Interviewer: The target is an anti-sigma factor antagonist from Micromonosporaceae: MDRGFGVERVVDADRIVVKVRGEIDLMTAGALRDELCDAVKQSPEVVVDLQGVGFLDSTGVRALFDAYRAANELGHRFYVTGAKQWVAKVLDVTGVGKLLAPPA

The starting antibody Fv, numbered sequentially along each chain, is: VH: EVQLVQSGAEVKKPGSSVKVSCKASGGSSDDYVYSWVRQAPGQGLEWMGGIISFYGRTNYAQKFQGRVTITADESTSTAYMELSSLRSEDTAVYYCARTGILNESPAIWGQGTLVTVSS VL: NFMLTQPHSVSESPGKTVTISCTRSSGSIEINPVYWYQQRPGSAPTTVIYRDDPRSSGVPDRFSGSIDSSSNSASLTISGLKTEDEADYYCQSIGGTVTNLVFGGGTKLTVL

A model of the two together, with the target as the first chain:
């Protein structure tokens, strides 16, 4: 698929950084959710780097929220960084961006 | 094809409460915004509030703040609107409507629920 | 914190074209999606246009939506008017989040 969707996991000290690129939509949101939920189980802190993401739809918002909920049930930290343009707007208008903001 | 089916008409006395249900049939209920909109006789559409179903985030029109409660039950694909301290001017048809959270699909409307408030 | 202003009524003859305007008082109409609803007497509203231009399934091609950024307005255009198009039409946009809807006052279309 030339949409460029990809996920890279980087272990950084006591956290996992998941770098995502391409488009998060109906075709890719399930794979993303599975990757994030797995990372959440394996680390007390998971950071999702959205710098490489150019598109996010409702299925992608749900995938991020599901991973957040899974982390909360385990007492783990889960947040996103690097959202730009359209992706930042989606997170803002849904209100999910505040939920997924980095800790102070 | 998804349909929104609302609970039946109700006749209420002033000072009481009403709770209207809105069930999505024939499809999934997740990833949606449910909105409640009422229409008094001869009047336009008046937004009351809305909820994001999976997140539970609500927003209410200031006019109804403190009197309206909107909830959603994702397991039954049903949204609810409860309006308290009813008065005669609350007589209206109450509609639910559902959209995707990013407006990626047309809004689907329920058939409406007539609530009559009279002594 | 904003209003959507529509004409109270419009009328036109069968076969002609009518345009119903919807002007947003503040904030960009271009950035916030506009829906158009049709409501016949005694019936629930139905969606005709969503996200400014796309038609709902089953809506004839003679219905179209457009945005004019310079006047901060949206328009619903109905060509080839039929008597069955006689209805109330409402525009709707969002007020910052997707759970905060704002409706126009509605326009009664009469087909003479």

Designer: Every structure and every effect on binding described here comes from computation rather than measurement.

Interviewer: What does LC p.Thr97Ser do, in the light chain?

Designer: LC Thr97, in CDR-L3, only grazes target Val93. The mutation is predicted to be harmless, and the baseline stays. Serine hydrogen-bonds to the Val93 backbone, and heavy-chain (HC) Tyr55 meets target Gly95, without evident benefit.

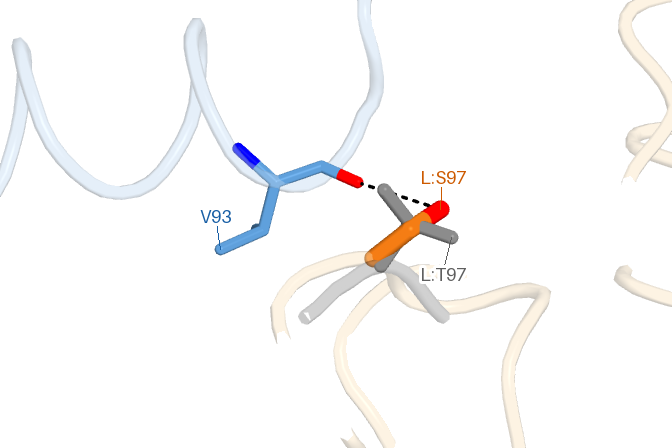
LC p.Thr97Ser beside target Val93, with the old side chain gray, the new one orange and the target blue. The close-ups each come from a single predicted structure, whose polar contacts are dashed; the text counts only contacts that most of the models share.

Interviewer: And next door, LC p.Val98Leu?

Designer: LC Val98 shares a backbone-to-backbone hydrogen bond with target Val93. Predicted affinity is lower. The mutant cannot be placed reliably, but a longer side chain may disturb that pairing.

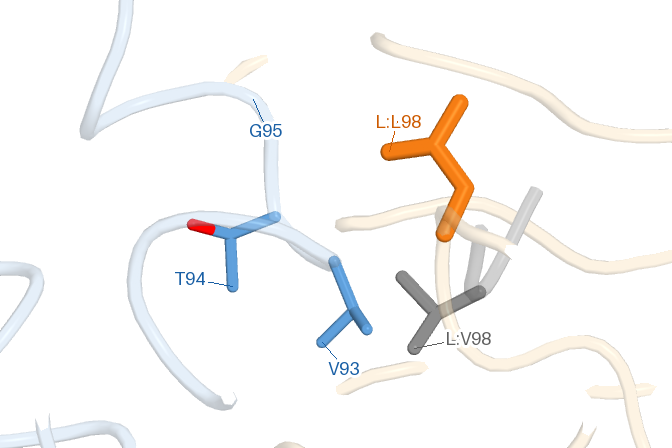
LC p.Val98Leu with target Val93, Thr94 and Gly95.

Interviewer: What about LC p.Thr97Leu?

Designer: This again replaces the threonine skimming target Val93. It is predicted to be helpful and becomes the baseline. Leucine rests against Val93, probably burying more nonpolar surface, and LC Asn32 gains a hydrogen bond to target Lys89.

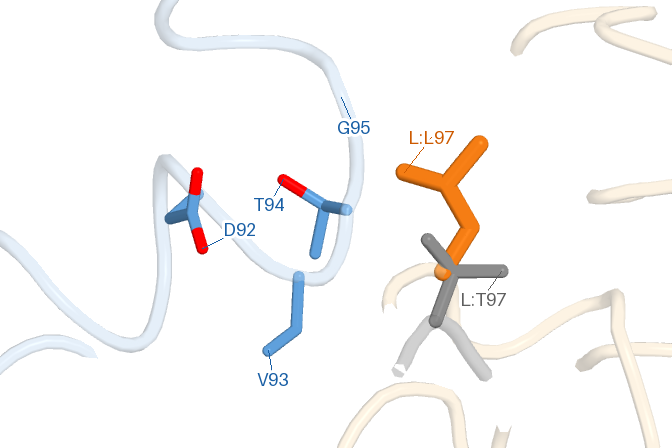
LC p.Thr97Leu with target Asp92 through Gly95.

Interviewer: How does LC p.Val98Met fare?

Designer: LC Val98 now leans on target Val93 as well as bonding to its backbone. The mutant is predicted to bind worse. Its placement is uncertain; like leucine, methionine may fit less well than compact, beta-branched valine.

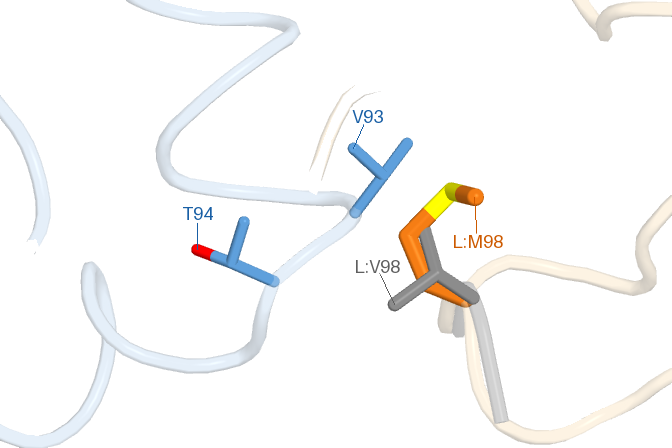
LC p.Val98Met with target Val93 and Thr94.

Interviewer: What happens with HC p.Phe54Gln?

Designer: HC Phe54, in CDR-H2, lies against Val61, Arg62 and Phe65 on a target helix. The predicted loss is large. No dependable arrangement emerges, but polar glutamine presumably cannot replace the ring's broad nonpolar face.

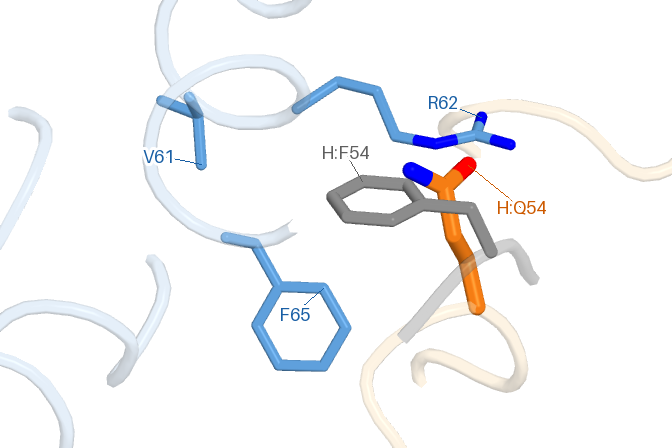
HC p.Phe54Gln with target Val61, Arg62 and Phe65.

Interviewer: And LC p.Ile94Pro?

Designer: LC Ile94, in CDR-L3, just brushes target Val93. Predicted affinity is about the same, so isoleucine stays. Proline makes no lasting target contact, and LC Asn32 loses its bond to target Lys89, suggesting neither interaction is essential here.

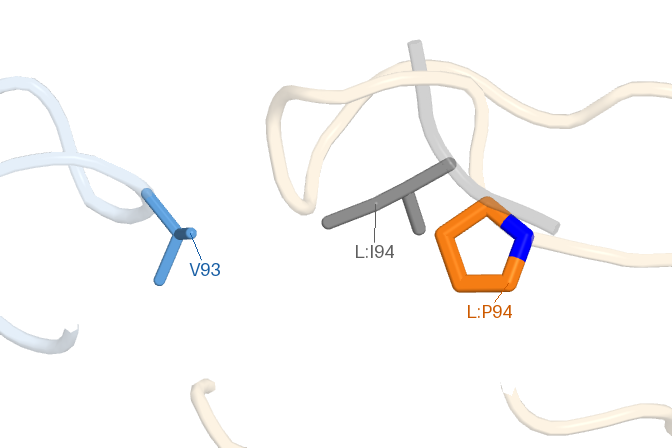
LC p.Ile94Pro with target Val93.

Interviewer: What does LC p.Leu97Gly do?

Designer: It removes the side chain resting on target Val93, and is predicted to be harmful. The new contacts are unclear; lost packing or a floppier loop could be responsible.

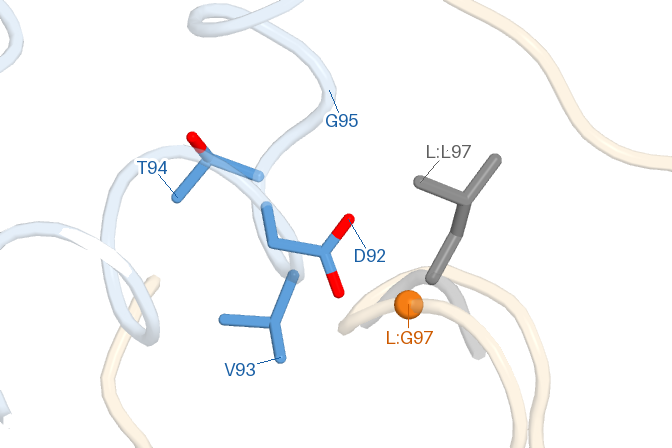
LC p.Leu97Gly with target Asp92 through Gly95.

Interviewer: And its neighbour, LC p.Gly96His?

Designer: LC Gly96 has only glancing contact with target Asp92 and Val93. Predicted binding is essentially unchanged, and glycine stays. Histidine engages them no more closely, so it probably adds little, while HC Asp31 stops nestling against target Arg62.

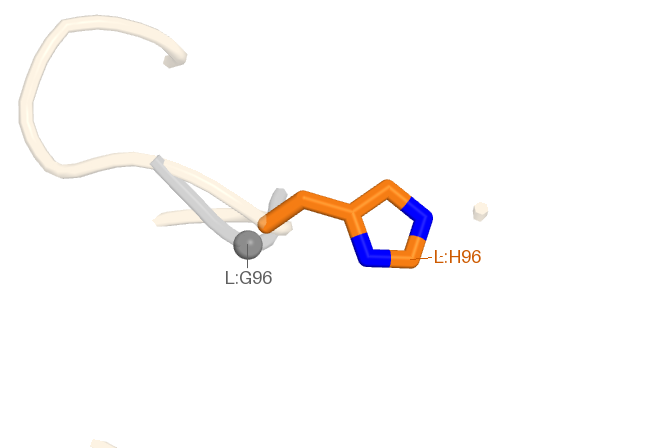
LC p.Gly96His, with no target residue near enough to draw.

Interviewer: How about HC p.Phe54Arg?

Designer: This replaces the ring covering target Val61, Arg62 and Phe65. Predicted affinity is far lower. The geometry is unresolved, but as with glutamine, lost aromatic packing is the likely cause, perhaps compounded by repulsion from Arg62.

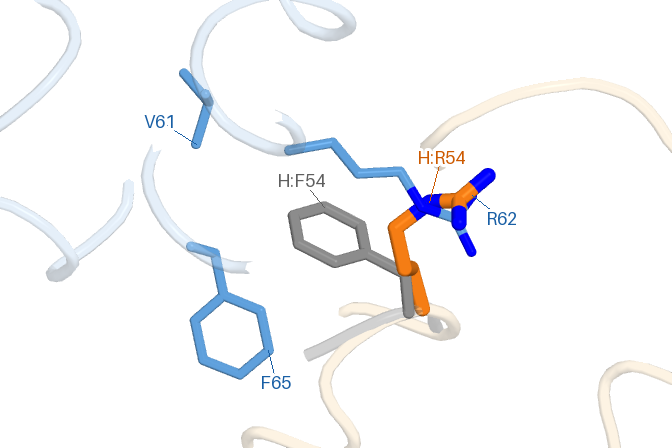
HC p.Phe54Arg, overlaid on the baseline's pose, with target Val61, Arg62 and Phe65.

Interviewer: What about HC p.Tyr55Ser?

Designer: HC Tyr55, also in CDR-H2, contacts target Phe65, Val96 and Leu99. The mutation is predicted to be harmless but is not kept. Serine retains only Phe65, and LC Asn32 loses its bond to target Lys89. The contacts don't explain why this costs so little.

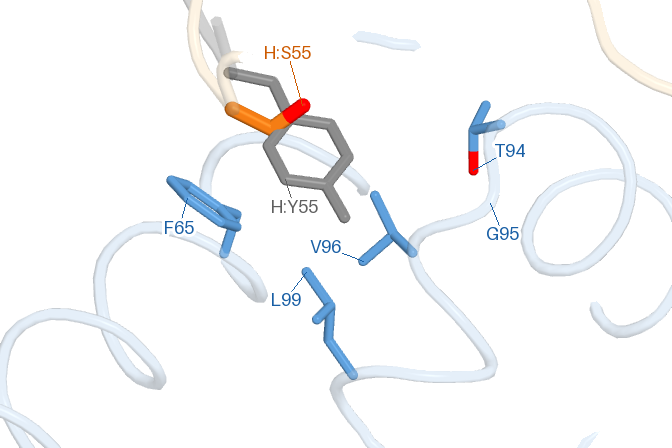
HC p.Tyr55Ser with target Phe65, Val96 and Leu99.

Interviewer: And LC p.Leu97Glu?

Designer: LC Leu97 sits against target Val93. The mutant is predicted to bind far better and becomes the baseline. Glutamate keeps that contact and adds a salt bridge to target Lys98, the likely source of the gain. In CDR-H1, HC Asp30 gains a salt bridge to target Arg62 as HC Asp31 loses its packing there. HC Arg57 now lies near the similarly charged Lys98.

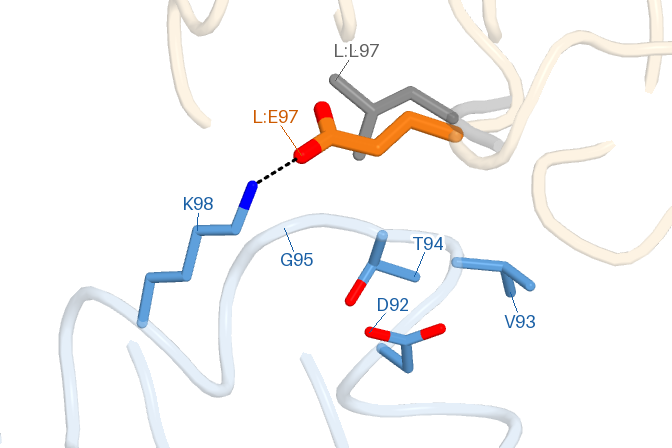
LC p.Leu97Glu with target Asp92 through Gly95 and Lys98.

Interviewer: What does HC p.Tyr55Ser do on this baseline?

Designer: The tyrosine now touches target Phe65, Gly95, Val96 and Leu99 and hydrogen-bonds to the Gly95 backbone. Again there is no clear predicted gain or loss, and tyrosine stays. Serine holds only Phe65, while LC Glu97 picks up Gly95. The ring seems dispensable here.

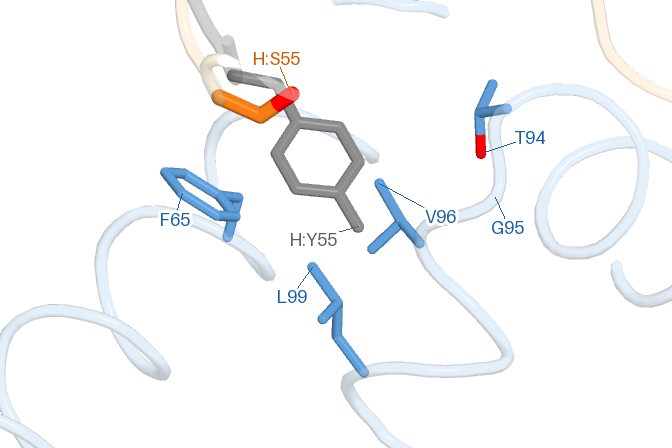
HC p.Tyr55Ser with target Phe65, Gly95, Val96 and Leu99.

Interviewer: And LC p.Glu97Gln?

Designer: LC Glu97 contacts target Val93 and pairs with target Lys98. Predicted affinity falls sharply. Glutamine instead hydrogen-bonds to the backbone of target Asp92; among other shifts, LC Ile31 loses a backbone hydrogen bond to target Lys89. Since glutamine is similar in size but neutral, the charge is probably what matters.

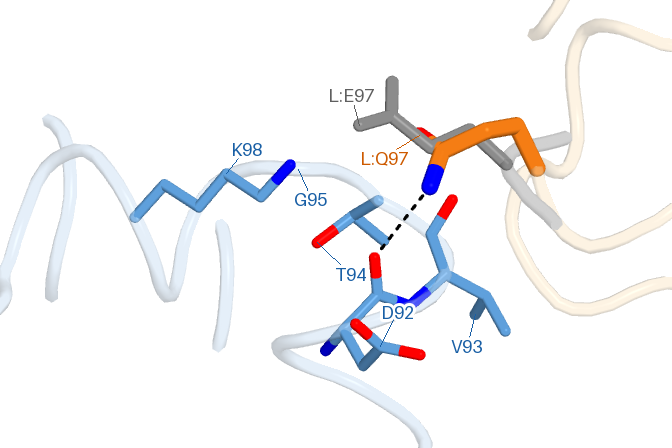
LC p.Glu97Gln with target Asp92, Val93 and Lys98.

Interviewer: How does HC p.Tyr55Pro fare?

Designer: It replaces the tyrosine spanning target Phe65, Val96 and Leu99 and bonded to Gly95, and is predicted to be harmful. Proline keeps the first three contacts, but the HC Asp30 salt bridge and LC Ile31 hydrogen bond disappear. Because serine is tolerated with less contact, proline's backbone constraint is the likelier problem.

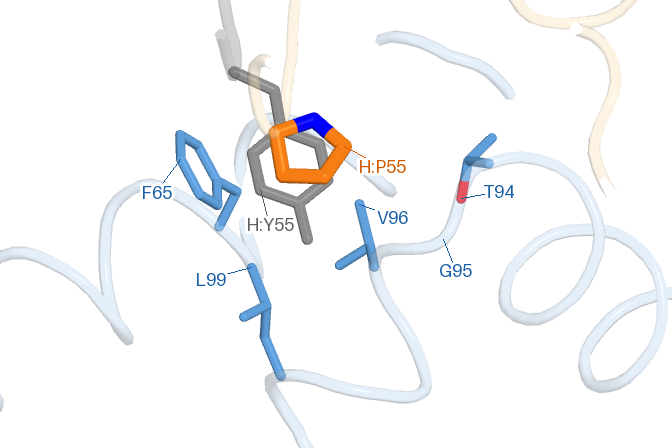
HC p.Tyr55Pro with target Phe65, Gly95, Val96 and Leu99.

Interviewer: What about LC p.Asn32Arg?

Designer: LC Asn32, in CDR-L1, hydrogen-bonds to target Lys89. The result is a predicted loss. Arginine merely skims target Lys89 and Val93, and LC Ile31 loses its bond too, although HC Tyr55 gains bonds to the target backbone. A long, positive side chain probably fits poorly beside lysine.

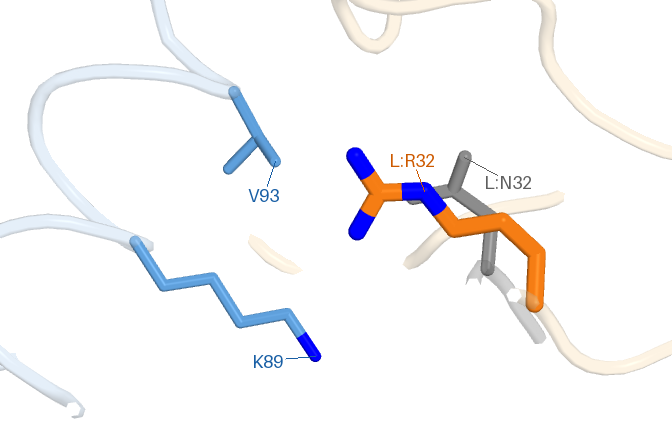
LC p.Asn32Arg with target Lys89 and Val93.

Interviewer: And LC p.Asn32Phe?

Designer: The same partner of target Lys89 is replaced, and this mutant is also predicted to bind worse. Phenylalanine settles on target Val93, while HC Phe54 loses target Val61 and HC Ile101 loses target Ser58. Earlier mutants shed the Lys89 bond without predicted cost, so bulk may be the problem with both replacements.

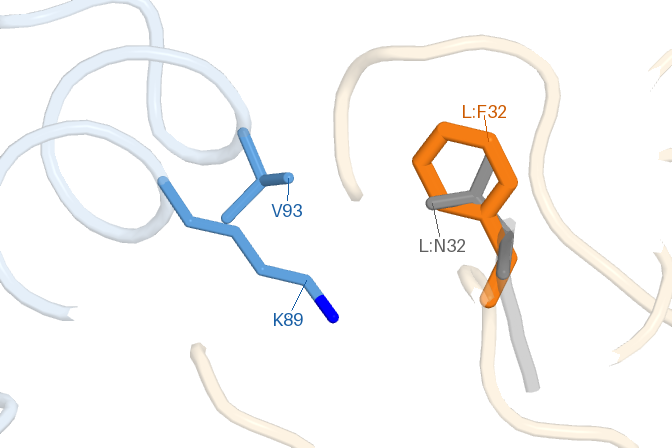
LC p.Asn32Phe with target Lys89 and Val93.

Interviewer: What does HC p.Arg57Ile do?

Designer: HC Arg57, in CDR-H2, touches target Gly95, with its charge near target Lys98. The predicted gain is large, making this the baseline. Isoleucine covers target Gly95, Val96 and Leu99, plausibly trading repulsion for hydrophobic contact. Neighbours shift too: HC Tyr55 reaches target Val61 and moves its hydrogen bond from the Gly95 backbone to that of target Arg62, while HC Ile52 loses target Thr94 and HC Phe54 loses Val61.

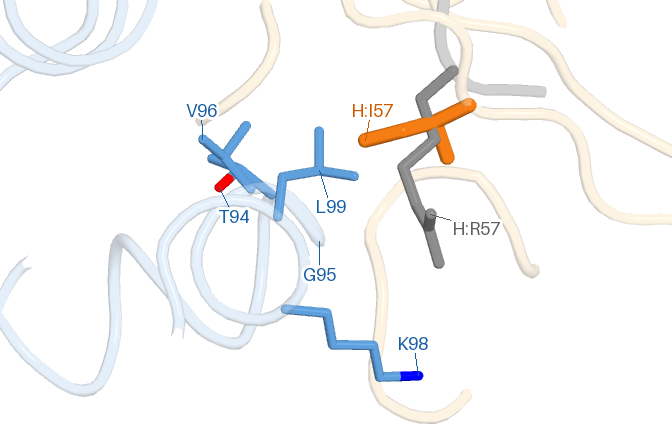
HC p.Arg57Ile with target Gly95, Val96, Lys98 and Leu99.

Interviewer: And HC p.Ile57Leu?

Designer: HC Ile57 lies across target Gly95, Val96 and Leu99. The swap is predicted to be harmless, and isoleucine stays. Leucine reaches the same residues, suggesting that nonpolar character matters more than branching.

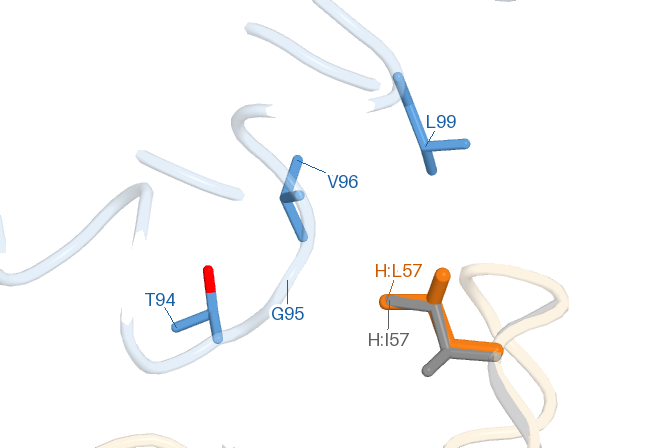
HC p.Ile57Leu with target Gly95, Val96 and Leu99.

Interviewer: Which design is best overall?

Designer: The one carrying HC p.Arg57Ile + LC p.Thr97Glu, predicted to bind far better than the start, with a confidently modelled interface: VH: EVQLVQSGAEVKKPGSSVKVSCKASGGSSDDYVYSWVRQAPGQGLEWMGGIISFYGITNYAQKFQGRVTITADESTSTAYMELSSLRSEDTAVYYCARTGILNESPAIWGQGTLVTVSS VL: NFMLTQPHSVSESPGKTVTISCTRSSGSIEINPVYWYQQRPGSAPTTVIYRDDPRSSGVPDRFSGSIDSSSNSASLTISGLKTEDEADYYCQSIGGEVTNLVFGGGTKLTVL

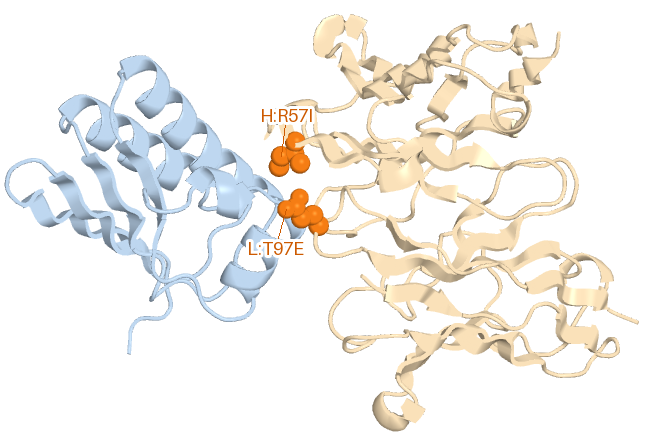
The final complex, with the target pale blue, the binder pale orange and the side chains changed from the start as orange spheres.

Interviewer: So what does this target want from a binder?

Designer: The predictions favor a negative charge at LC 97, facing target Lys98, and isoleucine or leucine at HC 57, over target Val96 and Leu99. They favor keeping aromatic HC Phe54 against target Arg62 and Phe65, compact LC Val98 paired with the target Val93 backbone, and small, polar LC Asn32 beside target Lys89.

The modelled interface also has HC Asp30 and Asp31 pairing with target Arg62, and HC Ile101 and Leu102, in CDR-H3, covering the surface around target Ser58, Val90 and Thr94, though no mutant probes those positions. HC 55 accepts serine, LC 94 proline and LC 96 histidine, without predicted benefit.

The predictions argue against arginine near target Lys98, neutralizing LC Glu97, polar or charged replacements for HC Phe54, larger side chains at LC 32 or 98, glycine at LC 97 and proline at HC 55.